# Fitting a nanobody to a pyrroloquinoline quinone biosynthesis protein

A site that mixes oily side chains with exposed backbone and charged groups poses a chemical problem: a binder must cover the nonpolar surface without stranding polar atoms that water would otherwise satisfy. The site considered here, on a bacterial pyrroloquinoline quinone biosynthesis protein, was such a mixture, formed largely from helices and loops. All structures and outcomes below are a model's predictions, and none was tested by experiment.

Target sequence: MKRNSDFMLRDIAGEVVLVPTGQATQQFNGLITLNEVAAFIWKNLDEAGTREQLVKMILDEFEVDQKTAEADVDGFINALKEHDMIVE

Starting nanobody: QVQLQESGGGLVQPGGSLRLSCAASGSITSFLSMGWYRQPPGKQREWVATINVFGGIRYADSVKGRFAISRDNAKNTVYLQMNDLKPEDTAVYYCNAERGKEESWGQGTQVTVSS

Residues are numbered sequentially along each chain, without an antibody numbering scheme. Each trial mutated the template, the best design up to that point, and was compared with it. Mutations always refer to the nanobody, whose binding loops are CDR1, CDR2 and CDR3.

## Where CDR1 and CDR2 met the target

Trial 1 changed Leu32 to Ile in CDR1, and by the model the design became more likely to bind. Leucine had rested against the target's Phe28 and Ile32, whereas isoleucine lay against Phe28 and His83. These isomers are similarly hydrophobic, but isoleucine branches closer to the backbone, so the gain probably came from shape. The mutation entered the template.

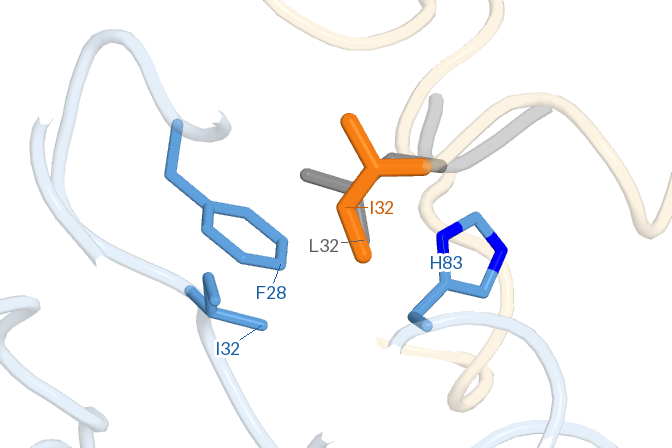
Leu32 to Ile near target Phe28, Ile32 and His83, with the old side chain gray, the new one orange and target residues blue. Here and below, any dashes link polar atoms that lie close in one sampled model; the text counts only contacts that most of the models share.

In trial 2, Asn52 to Thr in CDR2 made predicted binding far more likely. Threonine preserved asparagine's hydrogen bond to the backbone of target Thr33 and added packing against target Ile32 and Thr33. Elsewhere, the binder's Ile32 gained contact with the target's Ile32, and binder Phe54 formed a backbone-to-backbone hydrogen bond with target Asn35. A compact side chain offering both a hydroxyl and a methyl apparently suited this partly polar spot. Thr52 was kept.

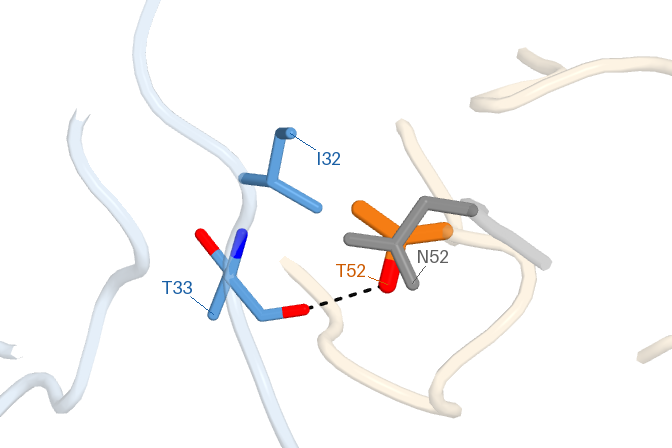
Asn52 to Thr beside target Ile32 and Thr33.

Trial 3, Phe31 to Val in CDR1, left the nanobody less likely to bind, by the model. Both residues only grazed target His83. However, binder Thr29 lost its backbone hydrogen bond to His83, and binder Lys101 traded a hydrogen bond to target Asn29 for packing on Gln27 and Asn29. The phenyl ring may have supported the loop's shape, and it stayed.

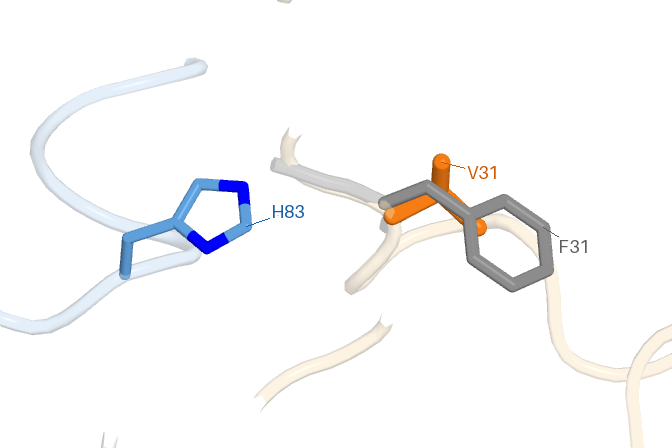
Phe31 to Val near target His83.

## The CDR2 turn and its surroundings

With Gly55 to Ile, trial 4 was judged far less likely to bind. Glycine had sat at the fringe of target Asn35, and the variant could not be placed with confidence. Glycine permits backbone angles that are especially difficult for a residue branched at its first side-chain carbon, so isoleucine may have strained the turn. The template was unchanged.

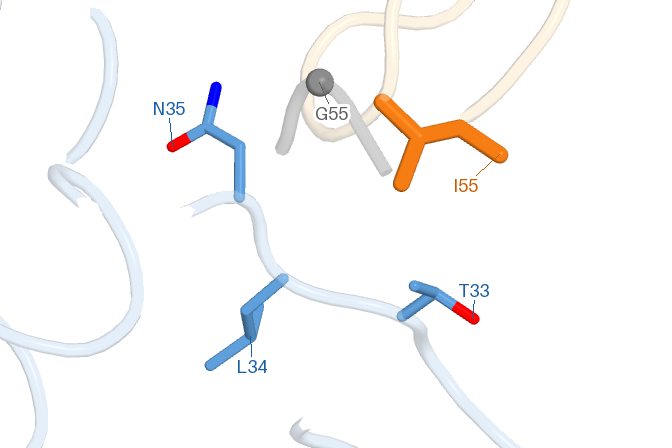
Gly55 to Ile, with target Thr33, Leu34 and Asn35.

Trial 5 combined Phe54 to Ser with Gly55 to Asn, and the model rated binding less likely. The binder's phenylalanine had nestled among target Ile32, Leu34, Phe76, Ala79, Leu80 and Met85, a hydrophobic pocket. The variant adopted a different pose, with Ser54 against target Pro20 and hydrogen-bonded to the backbone of Gly30, while Asn55 brushed Asn29 and Gly30. Losing the ring plausibly released the loop from the pocket, though the mutations were not separated. Neither was kept.

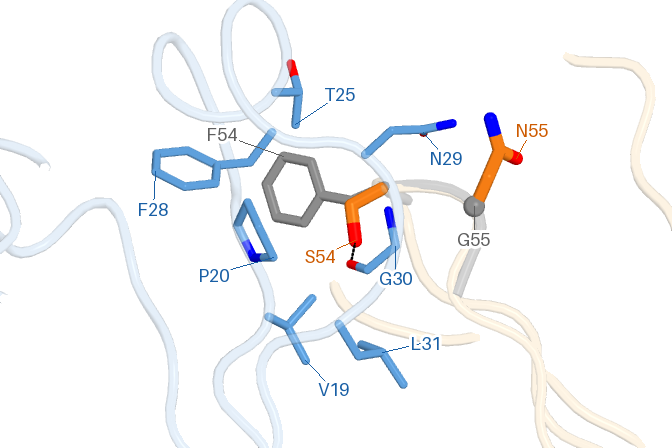
Phe54 to Ser and Gly55 to Asn near target Pro20, Asn29 and Gly30, with the old binder laid onto the new pose.

Phe31 to His and Gly56 to Val, paired in trial 6, gave a design far less likely to bind in the model's view. Phe31 had made only glancing contact with target His83, as had Gly56 with Thr33, Leu34 and Asn35. No reliable pose emerged. Valine may have crowded CDR2, or histidine may have unsettled CDR1, and the pair was discarded.

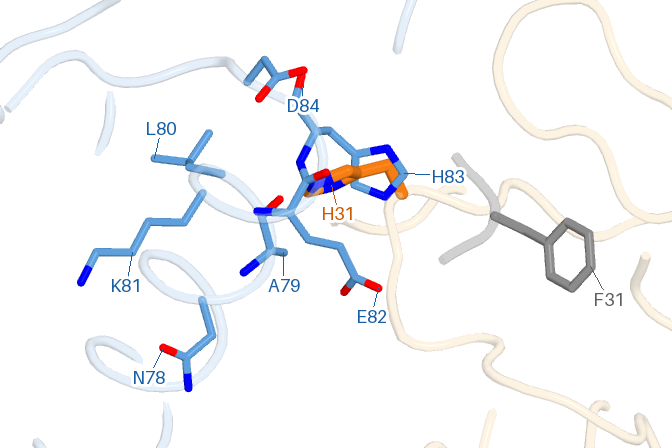
Phe31 to His near target Glu82 and His83, with the variant laid onto the earlier pose.

Trial 7 brought Gly55 to His together with Arg99 to Lys in CDR3, and the modelled likelihood of binding rose. Histidine packed against target Asn35, which glycine had hardly reached. Neither residue at position 99 held a steady contact with the target. A flat, polar ring can lie well against an amide, and histidine lacks isoleucine's early branch. That offered a possible explanation, but the credit belonged to the pair, and both joined the template.

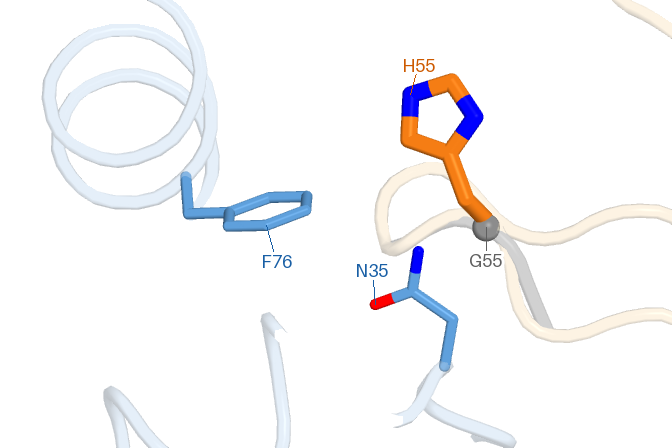
Gly55 to His beside target Asn35 and Phe76.

## Polar contacts and the hydrophobic pocket

Trial 8 paired Thr29 to Ile in CDR1 with Arg58 to Ser in CDR2, making the design far less likely to bind, by the model. Thr29 had hydrogen-bonded to target Glu82 and, through its backbone, to His83. Arg58 had packed on target Glu15 and formed a salt bridge with it. The variant's placement was uncertain. Removing a hydroxyl and a positive charge took partners from both glutamates, although the cost of each was unresolved. Both mutations were dropped.

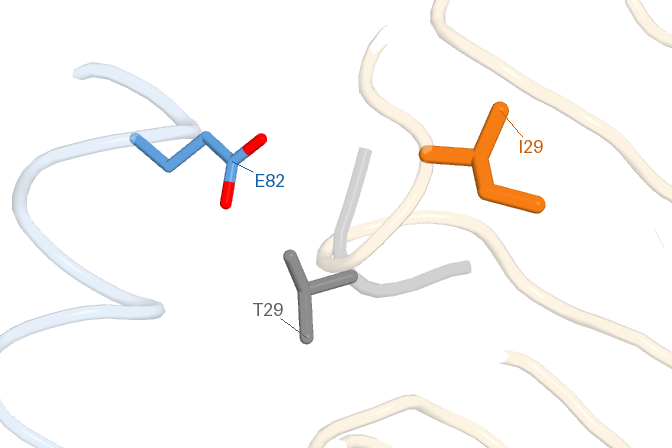
Thr29 to Ile beside target Glu82, with the variant laid onto the earlier pose.

For Phe54 to Tyr, in trial 9, the model found binding far less likely. Phenylalanine had filled the hydrophobic pocket, but the tyrosine variant had no dependable pose. The added hydroxyl needs both room and a hydrogen-bond partner, and a pocket lined by target Leu34, Phe76 and Leu80 probably offered neither. Phe54 remained.

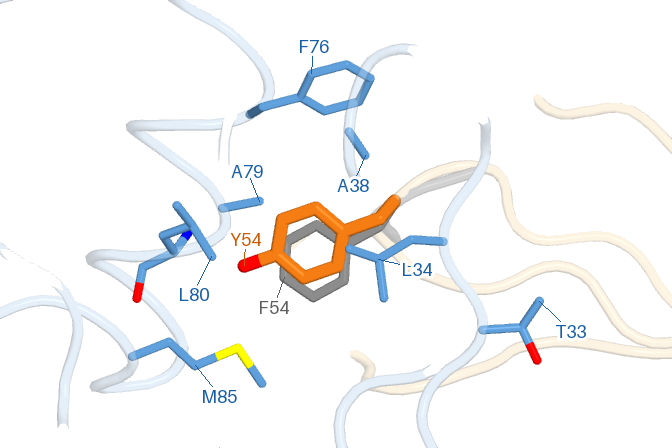
Phe54 to Tyr among target Leu34, Phe76, Leu80 and Met85, with the variant laid onto the earlier pose.

Trial 10 changed Thr52 to Gln, and predicted binding became far less likely. Glutamine hydrogen-bonded to target Thr33 and to the backbones of Leu31 and Thr33, but gave up threonine's packing on Ile32 and Thr33. Binder Val53 also lost target Ala79, while binder Lys99 reached His83 and the backbone of Gly100 bonded to Asn29. New hydrogen bonds largely replace bonds to water, so they may not have repaid the lost close fit. Threonine was retained.

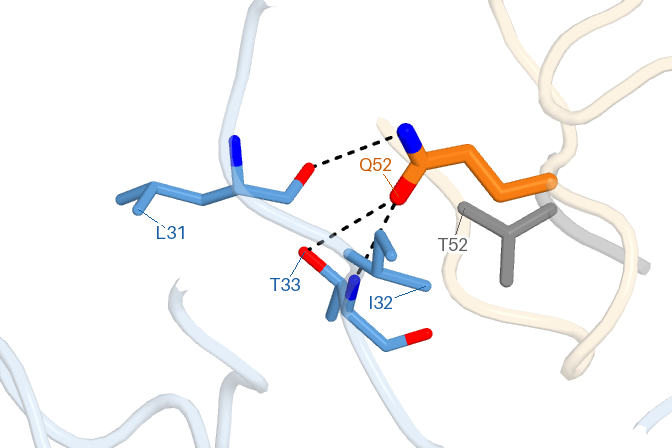
Thr52 to Gln beside target Leu31, Ile32 and Thr33.

Phe54 to Asn followed in trial 11 and was far less likely to bind, by the model. In place of the well-seated ring there was no trustworthy binding arrangement. A small amide would fill the nonpolar pocket poorly and be costly to strip of water, which probably explained the result. The template stood.

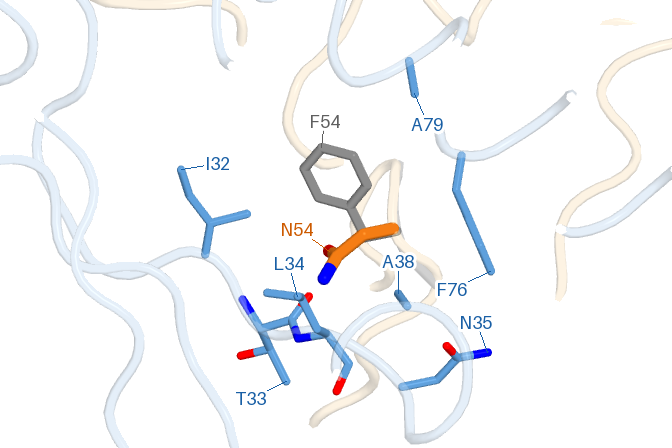
Phe54 to Asn near target Ile32, Leu34 and Phe76, with the variant laid onto the earlier pose.

Trial 12 introduced Ile32 to Trp, which the model considered far less likely to bind. Tryptophan kept contact with target Phe28 and His83 but lost the target's Ile32. Binder Phe54 picked up target Leu18, and binder Lys101 left Gln26. These shifts suggested that the bulky indole disturbed the neighbouring fit, and isoleucine stayed.

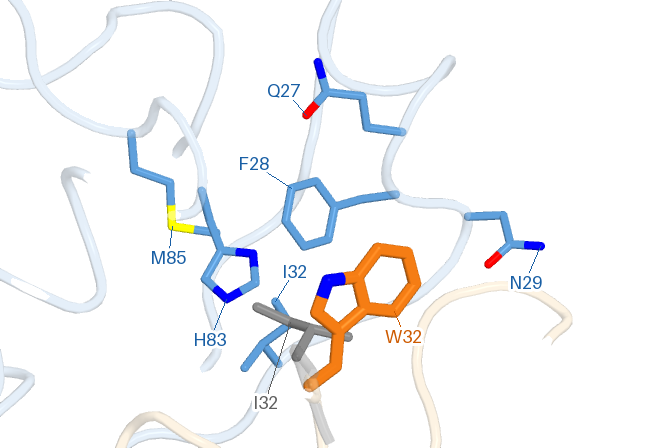
Binder Ile32 to Trp near target Phe28, Ile32 and His83.

In trial 13, Arg58 to Tyr sharply lowered the predicted likelihood of binding. Tyrosine lay against target Thr33, and both the packing and the salt bridge with Glu15 disappeared. A neutral ring evidently could not replace a long, positively charged side chain facing a carboxylate. Arg58 was kept.

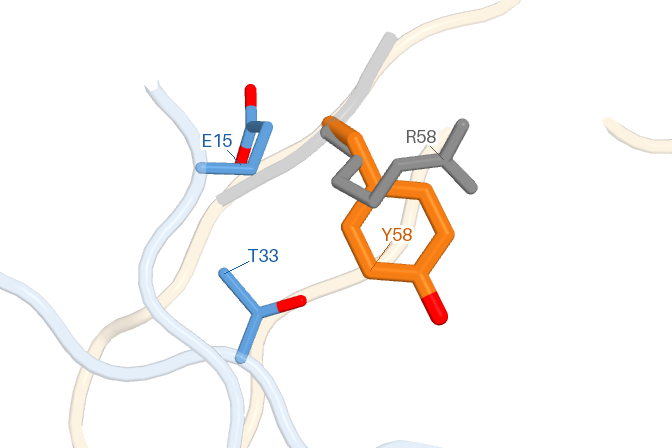
Arg58 to Tyr with target Glu15 and Thr33.

## Packing along the target's helix and loops

Val53 to Ala in CDR2, trial 14, was less likely to bind according to the model. Valine had packed on Ala79 in a target helix, whereas alanine only skimmed Ala79 and His83. Trimming the methyl groups probably left a gap beside the pocket, so valine remained.

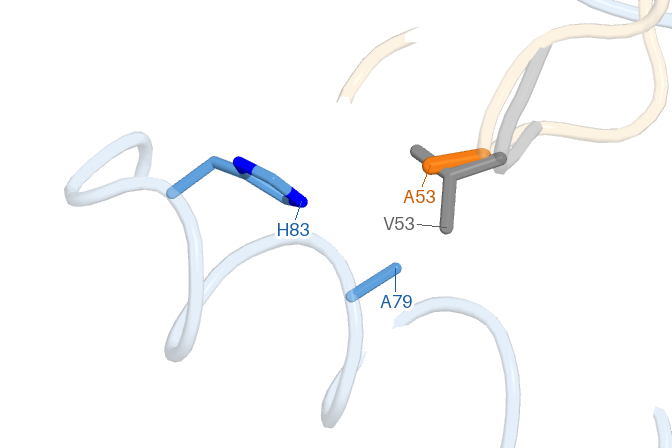
Val53 to Ala near target Ala79 and His83.

Trial 15 joined Ser30 to Pro in CDR1 with Phe54 to Leu, and by the model binding was far less likely. Serine had scarcely met target Glu82 and His83; proline packed on Glu82 and made a backbone hydrogen bond to His83, while binder Thr29 lost its own. Leucine retained much of the pocket and the backbone bond to Asn35 but missed Ala79 and Met85. Binder Val53 also lost Ala79. An underfilled pocket, a stiffened CDR1 or both could have been responsible, and neither mutation was adopted.

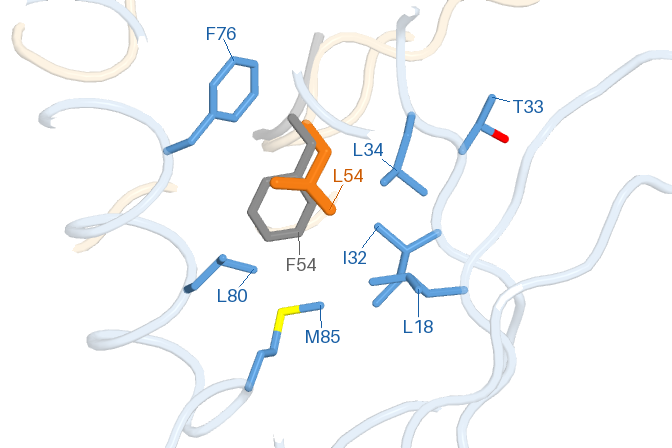
Phe54 to Leu among target Ile32, Leu34, Phe76, Leu80 and Met85.

Trial 16 made the reversion Ile32 to Leu, and the design was predicted to be less likely to bind. Both residues touched target Phe28, Ile32 and His83, so their direct partners did not explain the difference. Binder Val53 lost target Ala79, however, and Lys101 lost Gln26. As in trial 1, isoleucine's shape seemed to seat the binder better, and it was retained.

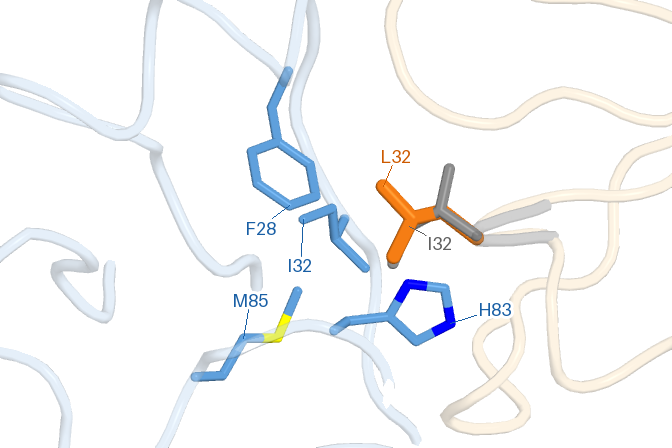
Binder Ile32 to Leu beside target Phe28, Ile32 and His83.

In trial 17, Gly56 to Tyr left the nanobody far less likely to bind, by the model. Glycine had lightly bordered target Thr33, Leu34 and Asn35, and the variant could not be positioned reliably. Together with the valine in trial 6, this suggested that the position needed glycine's small size or flexibility. The template was unchanged.

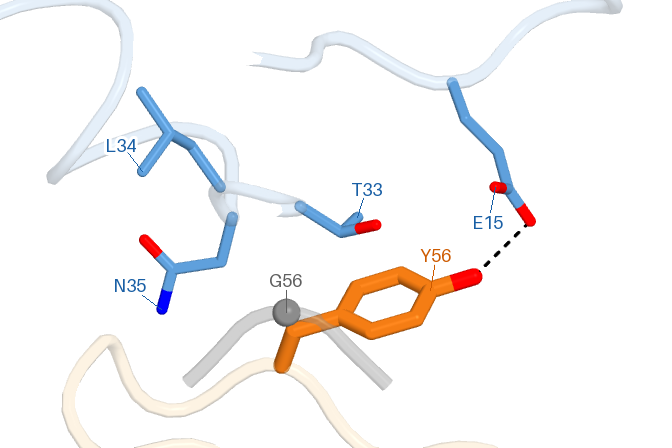
Gly56 to Tyr near target Thr33, Leu34 and Asn35, with the variant laid onto the earlier pose.

## What this target wants from a binder

The best design came from trial 7 and carried Leu32 to Ile, Asn52 to Thr, Gly55 to His and Arg99 to Lys. By the model, it was far more likely to bind than the starting nanobody, and its interface was predicted with confidence.

Final nanobody: QVQLQESGGGLVQPGGSLRLSCAASGSITSFISMGWYRQPPGKQREWVATITVFHGIRYADSVKGRFAISRDNAKNTVYLQMNDLKPEDTAVYYCNAEKGKEESWGQGTQVTVSS

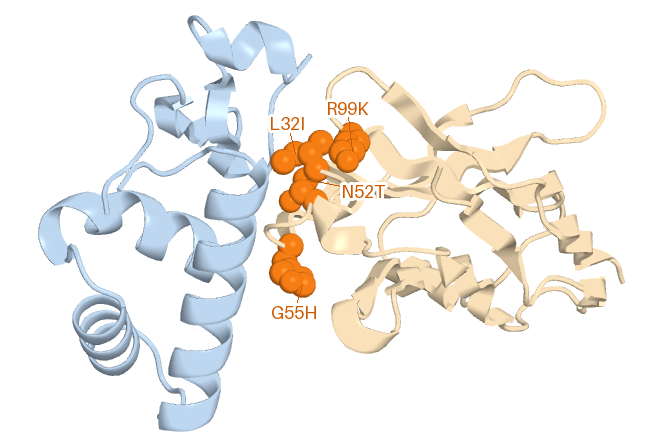
The final complex, with the target pale blue, the binder pale orange and side chains that differ from the start as orange spheres.

At the centre, the predictions favored binder Phe54 in the hydrophobic pocket, Val53 against target Ala79, and a compact Thr52 that both packed and hydrogen-bonded to the target backbone. In CDR1 they preferred isoleucine at position 32 and phenylalanine at 31.

Around the edge, they favored a positive Arg58 facing target Glu15. The best design also placed Thr29 at target Glu82 and His83, His55 against Asn35, and Lys101 at Thr25 and Gln26, though no trial isolated their contributions.

The predictions argued against polar or smaller residues at binder position 54, amides at 52, alanine at 53, tryptophan at 32, isoleucine at 55, a bulky replacement for Gly56, and loss of the charge at 58.